# Nanobody mutations against a DUF952 domain-containing protein

The target is a eukaryotic DUF952 domain-containing protein.

Target sequence: MAALYHLVQQSLWEATKAAGAPYKPPTYDADGFTHLTQDPALLLGVANHFYAAIAGPFLVLEIDPARLPDKVVFEPAAPVGTTPAVHADAVLFPHLYGPIPAAAVVRELAVERGGDGAFLSIQGLPQARLLAG

Starting nanobody, numbered sequentially rather than by an antibody scheme: EVQLVESGGGVVQPGGSLRLSCAASGFTISGSDMYWYRQAAGIERELIATILSSGRALYVDSVKGRFTISRDNSENTMYLQMNSLRAEDTGLYYCARFELGRPIQIYWGQGTLVTVSS

Here is the predicted structure of the unmutated complex.
Amino acid sequence: MAALYHLVQQSLWEATKAAGAPYKPPTYDADGFTHLTQDPALLLGVANHFYAAIAGPFLVLEIDPARLPDKVVFEPAAPVGTTPAVHADAVLFPHLYGPIPAAAVVRELAVERGGDGAFLSIQGLPQARLLAG
Amino acid sequence: EVQLVESGGGVVQPGGSLRLSCAASGFTISGSDMYWYRQAAGIERELIATILSSGRALYVDSVKGRFTISRDNSENTMYLQMNSLRAEDTGLYYCARFELGRPIQIYWGQGTLVTVSS
Repeated sequence: MAALYHLVQQSLWEATKAAGAPYKPPTYDADGFTHLTQDPALLLGVANHFYAAIAGPFLVLEIDPARLPDKVVFEPAAPVGTTPAVHADAVLFPHLYGPIPAAAVVRELAVERGGDGAFLSIQGLPQARLLAG
Repeated sequence: EVQLVESGGGVVQPGGSLRLSCAASGFTISGSDMYWYRQAAGIERELIATILSSGRALYVDSVKGRFTISRDNSENTMYLQMNSLRAEDTGLYYCARFELGRPIQIYWGQGTLVTVSS
């Protein structure tokens, strides 16, 4: 199974590791699961859309799903509105029903941000760096 | 419901231009982050340009200076003006929008094909 990815505030990840505990993202209790991403091409879009307003450094955790003790379910996005819209390449999002244990993380990938908080690149992935235009 | 429809692709010679359109319905593009991806044969889909809700545009290095992303809020349409086209620009071009909320959702259309050949 291909690697899975998770964007995390660096300070929260480092605190979790120092405590020797598995990581729960801040939204875990409200969502009931941990959001993961399978397709690394989506990571900058997710980061810029969801996390741009959160200050400070981020990491991308590269996760080996074989090392996750909890269930991962790929769940479709539901269509909305009166006319069905089906994306040709609809992406099923992996949901981990549990926290991320440190043992499942195979790489911690550095994330570059601009002065306005925009997410520009993730080191160690093939995605090209974004530049101001 | 959210729908995105790409158009404007075609066959052009190297050095030519095309303008791609992404017509949106089910949401208002003003104040949204919008994205252009492309996928060439045998290559993973890549993010090439974005226009953030602030109006700020970001581009990958390979298209910066040649491509311009913009939006027309009165037409609820995003554009990608592609100038100085090269053979390596050949591929399917998708527009995309991430939906706020729980869970995170991504919407994009079927894509529009751009072929740059001499």

Every structure and binding outcome here comes from computation, with no experimental measurement behind it.

## The CDR loops and the target surface around H35 and H49

The first design carries R56S/P103H/Q105T. In the starting binder, R56 in CDR2 forms a salt bridge with target D116, while P103 and Q105 in CDR3 rest against target H95 and A77, respectively. The design is predicted to bind much more tightly and becomes the working design.

H103 reaches target F33 as well as H95, T105 stays against target A77, and S56 gives up the salt bridge. Binder R102 trades its salt bridge with target D31 for a hydrogen bond to that residue's backbone, and its own backbone bonds to target H35. CDR3 may be seated better, though this design cannot separate the mutations.

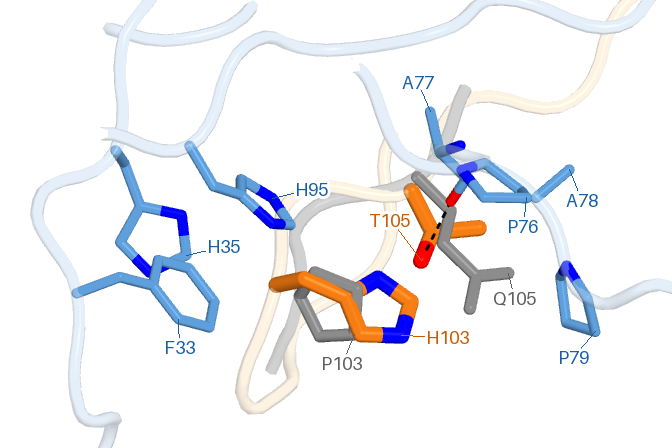
P103H/Q105T near target F33, A77 and H95, with old side chains in gray, new ones in orange and target residues in blue. Dashes in these pictures mark polar contacts in a single prediction; the discussion ignores those that don't recur across predictions.

D33G/F98V/I104W alters both CDR1 and CDR3. Binder D33 hydrogen-bonds to target H49, F98 lies across target helix residues L42, G45, V46, H49 and F50, and I104 sits among target H35, V46, F50 and F93. The result is a poorer predicted binder. W104 keeps its neighbors and adds hydrogen bonds to target H35 and the F93 backbone, but G33 and V98 only graze target H49. Uncovering the helix probably costs more than tryptophan returns.

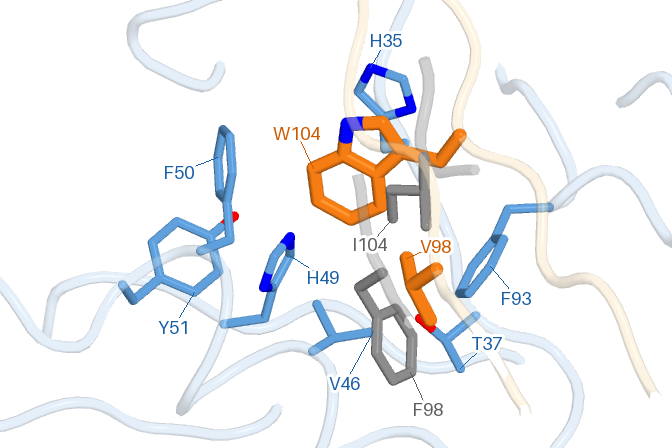
I104W and F98V with target H35, V46, H49, F50 and F93.

Next is D33G/Y35R/E99R/I104F. Binder D33 and I104 start with the same contacts, Y35 hydrogen-bonds to the backbone of target G45, and E99 brushes target H49 and F50. These mutations are predicted to impair binding severely. No reliable pose emerges, so there are no new contacts to explain the loss.

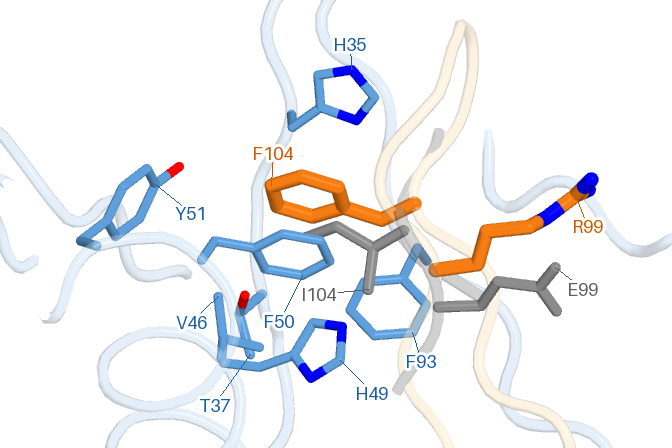
I104F and E99R with target H35, H49, F50 and F93.

In D33S/R102H/I106D, the outgoing D33 bonds to target H49, R102 bonds to the backbone of target D31, and I106 lies against target V91 and F93. This design is predicted to bind much more weakly. H102 still hydrogen-bonds to target D31, but S33 loses the bond to target H49. D106 puts a carboxylate against the same nonpolar pair, where shedding its water is likely costly.

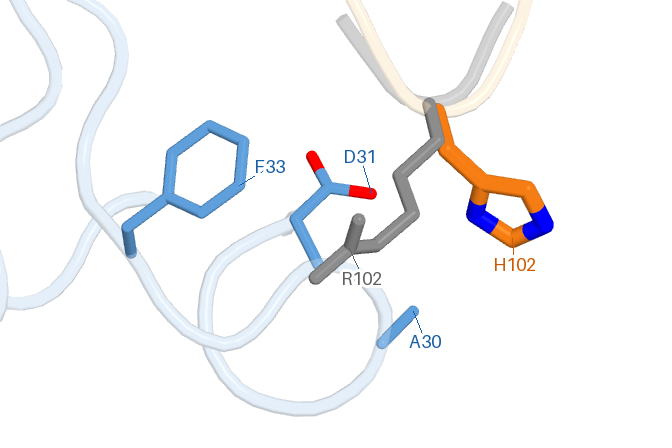
R102H beside target A30, D31 and F33.

H103G removes the binder ring that contacts target F33 and H95. The mutation is predicted to improve binding and enters the working design. G103 makes only glancing contacts, while the backbone of binder R102 switches its hydrogen bond from target H35 to the backbone of target A78. Glycine's flexibility may let this version of the loop settle more comfortably.

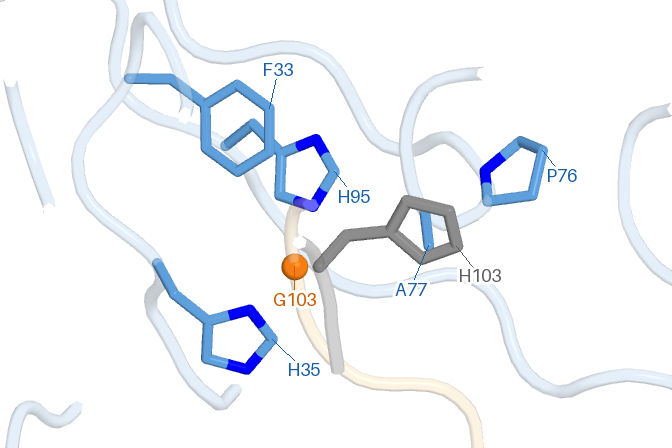
H103G near target F33, H35, A77 and H95.

Y35F/R102F/I104P replaces the binder side chains bonded to the backbones of target G45 and D31, along with the isoleucine among target H35, V46, F50 and F93. It is a poorer predicted binder than the working design. F35 still touches target G45 but has no hydroxyl to bond with it. F102 moves to target P79, losing the bonds to D31 and A78, and P104 falls short of target V46. The missing hydrogen bonds plausibly contribute.

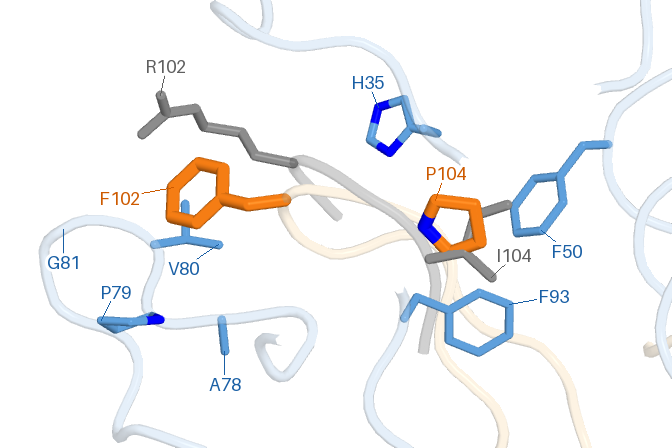
R102F and I104P with target H35, F50, P79 and F93.

I104M alone changes the side chain surrounded by target H35, V46, F50 and F93. Predicted binding is essentially unchanged, and the working design keeps isoleucine. Methionine holds all these neighbors except F93, suggesting that the site accepts either aliphatic shape.

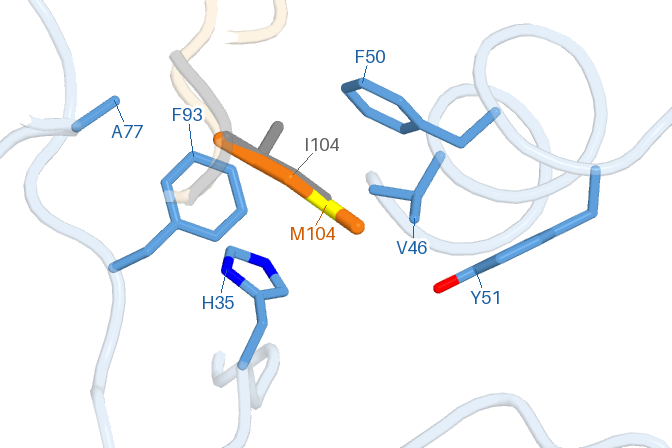
I104M among target H35, V46, F50 and F93.

Y35N/L100I/R102K/I106M spans CDR1 and CDR3. Beforehand, binder Y35 bonds to target G45, L100 touches target F50, R102 bonds to target D31 and A78, and I106 meets target V91 and F93. Together the mutations are predicted to impair binding. N35 has no lasting contact, and I100 and K102 merely skim the target. M106 adds target L42 and a backbone hydrogen bond with target V91. The lost polar contacts may matter, but methionine could share the blame.

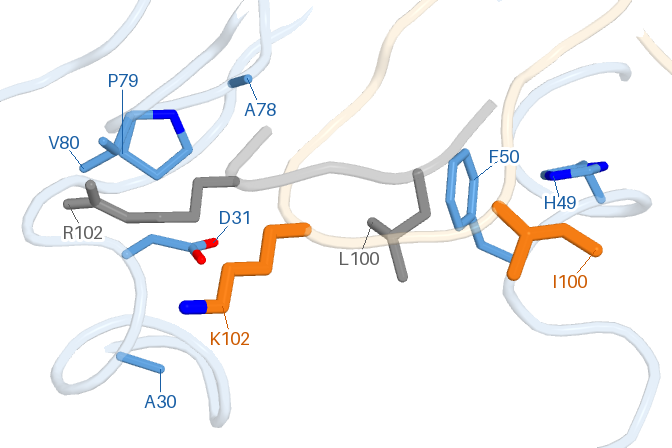
R102K and L100I near target D31, H49, F50 and P79.

## CDR2 at the target's C-terminal region, CDR3 on its helix

S56R restores the starting arginine where serine only grazes target D116. The design is predicted to bind about as tightly as before, so S56 stays. The salt bridge to target D116 returns, while binder R102 loses its backbone bond to target A78. The bridge seems to bring little net benefit, which suggests that the first design's gain came from its CDR3 mutations.

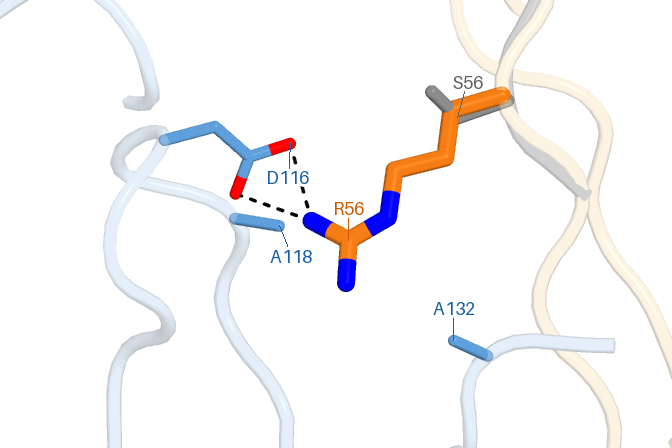
S56R beside target D116, A118 and A132.

F98V/E99L/R102V lies wholly in CDR3. Binder F98 covers target L42, G45, V46 and H49, E99 lightly touches target H49 and F50, and R102 bonds to target D31 and A78. A far poorer predicted binder results. Its placement is too uncertain to read contacts from, though shortening both F98 and R102 is a plausible cause.

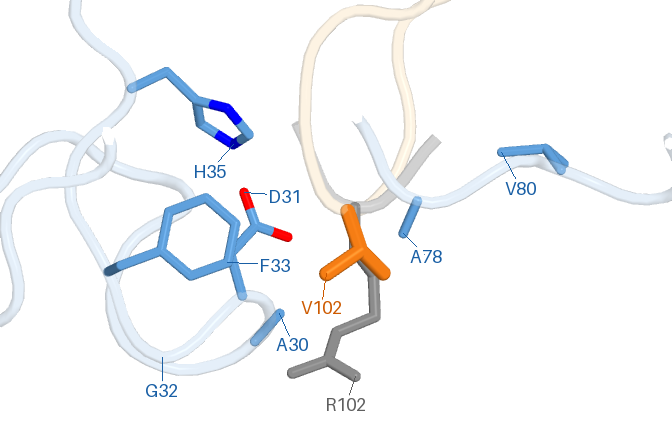
R102V with target D31, F33, H35 and A78.

Y59W/F98M/I106V changes F98 on the target helix, I106 against target V91 and F93, and Y59, which pairs backbones with target L131 and touches G133. The combination is predicted to bind much more weakly. W59 preserves the tyrosine's contacts, but M98 loses target L42 and V106 loses target V91. Binder L52 and L58 also shed contacts. Packing appears to loosen in both loops, with no single mutation clearly responsible.

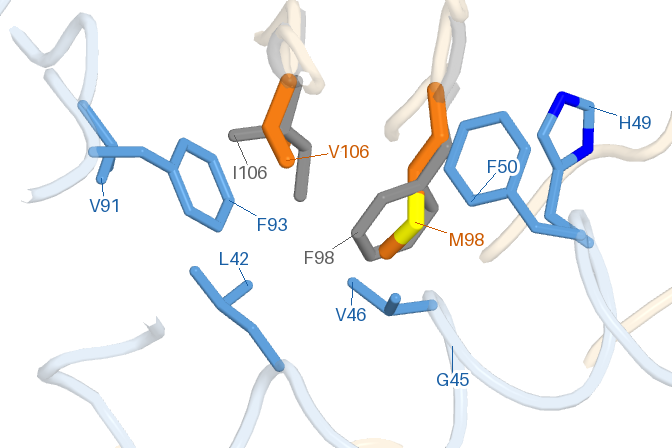
F98M and I106V against target L42, V46, H49, V91 and F93.

D33N/L58M/E99L/G103N involves every CDR. Binder D33 bonds to target H49, L58 nestles among target L120, L130, L131 and A132, and E99 and G103 make only faint contacts. This set is predicted to impair binding greatly. N33 bonds to the backbone of target N48 instead of H49, and M58 exchanges target L120 and A132 for A118. L99 remains peripheral, and N103 meets target A77. Losing the H49 bond and the leucine's fit may both count.

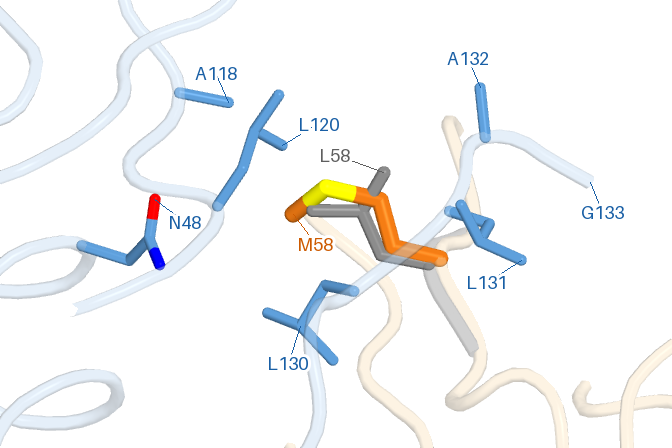
L58M among target A118, L120, L130, L131 and A132.

## The target strand around V91 and the edge at D116

I106M by itself replaces the branched binder side chain on target V91 and F93. The mutant is predicted to bind more weakly. M106 gains target L42 and a backbone bond with V91, but binder D33 loses its packing against target H49, and the backbone of binder F98 loses its bond to that histidine. The longer side chain may disturb the neighboring helix contacts.

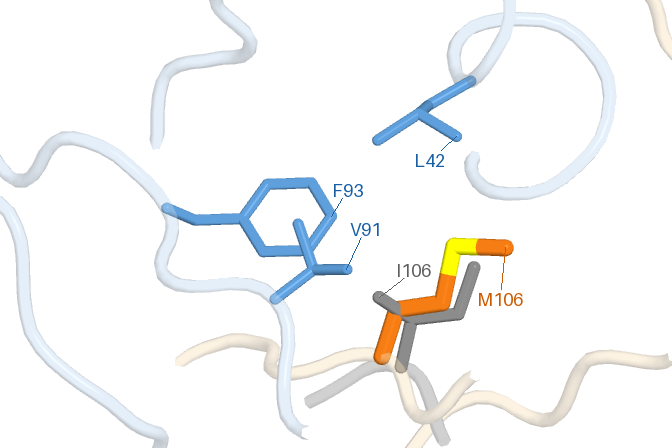
I106M against target L42, V91 and F93.

S56T adds a methyl group to a binder residue that scarcely reaches target D116. Predicted binding stays level, and serine is retained. T56 is similarly detached, and binder A57 loses its backbone bond with target G133 at no evident cost. Position 56 again looks tolerant.

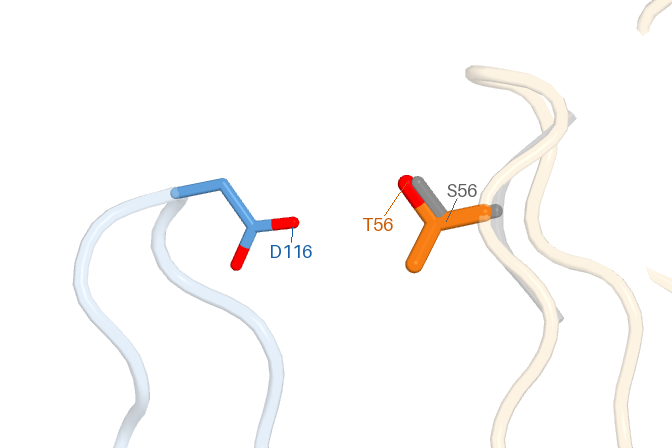
S56T beside target D116.

E99G/G103H/I104M/I106V returns to CDR3. Binder E99 and G103 hardly engage the target, I104 sits among target H35, V46, F50 and F93, and I106 rests on target V91 and F93. This design is predicted to bind more tightly and takes over as the working design.

G99 and H103 touch only lightly, M104 keeps the isoleucine's neighbors, and V106 adds target L42 and a backbone bond with V91. Unlike with I106M, the contacts of binder D33 and F98 with target H49 survive. Because I104M alone is neutral and glycine earlier outperforms histidine at 103, the gain may come from E99G, I106V or the way the mutations combine. Valine's poorer packing alongside Y59W/F98M suggests that its fit depends on context.

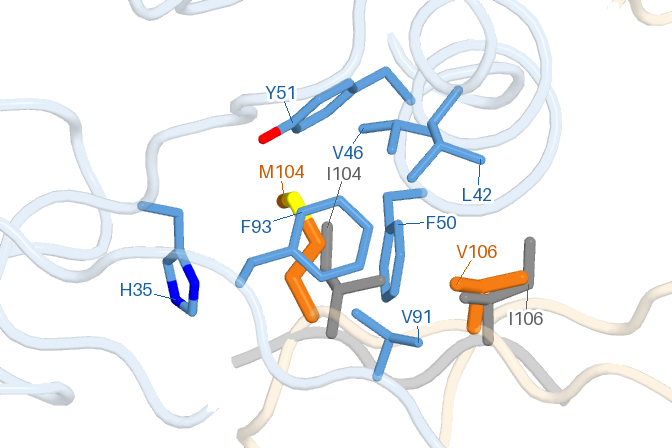
I104M and I106V with target H35, L42, F50, V91 and F93.

Y59L/M104F/V106Y removes a ring from CDR2 and adds rings to CDR3. Binder Y59 contacts target L131 and G133, M104 lies among target H35, V46, F50 and F93, and V106 meets target L42, V91 and F93. It is a much poorer predicted binder. Both new rings keep their neighbors, but Y106 loses the backbone bond to target V91, and L59 no longer touches target G133. Binder F98 also loses target L42 and its bond to H49. The added bulk may push CDR3 out of position.

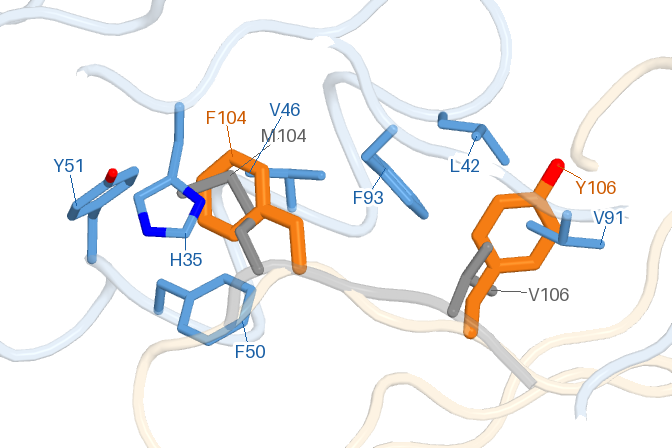
M104F and V106Y with target L42, V46, F50, V91 and F93.

## The whole interface

The best design overall comes from E99G/G103H/I104M/I106V. It differs from the starting nanobody by R56S/E99G/P103H/I104M/Q105T/I106V and is predicted to bind much more tightly.

Final sequence: EVQLVESGGGVVQPGGSLRLSCAASGFTISGSDMYWYRQAAGIERELIATILSSGSALYVDSVKGRFTISRDNSENTMYLQMNSLRAEDTGLYYCARFGLGRHMTVYWGQGTLVTVSS

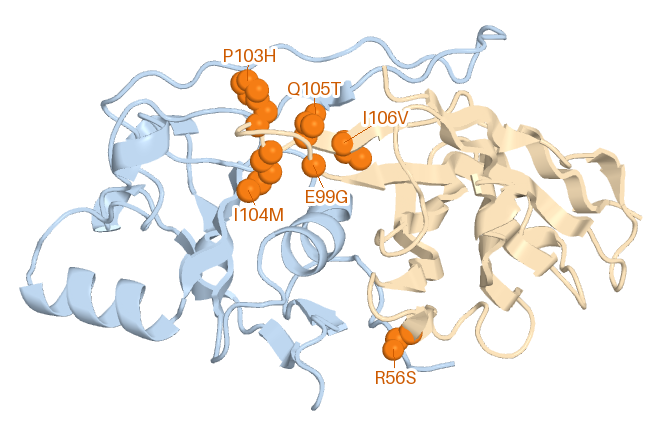
The final complex, with the target in pale blue, the binder in pale orange and side chains that differ from the start as orange spheres.

The predictions favor a binder whose CDR3 covers the nonpolar patch of target L42, V46, F50, V91 and F93. That means phenylalanine at 98, isoleucine or methionine at 104, and a compact, branched valine or isoleucine at 106. Around this patch, they favor keeping the hydrogen bonds from binder D33 to target H49, and from binder Y35 and R102 to the backbones of target G45 and D31. In CDR2, L58 and the backbone of Y59 hold the target's C-terminal stretch. Most of these preferences are inferred from combined mutations.

Binder position 56 accepts serine, threonine or arginine, glycine is accommodated at 99, and the choice of glycine or histidine at 103 may depend on the rest of the loop. The predictions disfavor methionine at 106, and designs that shrink F98, replace D33, Y35 or R102, put an aromatic ring at 104, or place aspartate or tyrosine at 106. They favor new contacts that leave the existing hold on the target helix around H49 intact.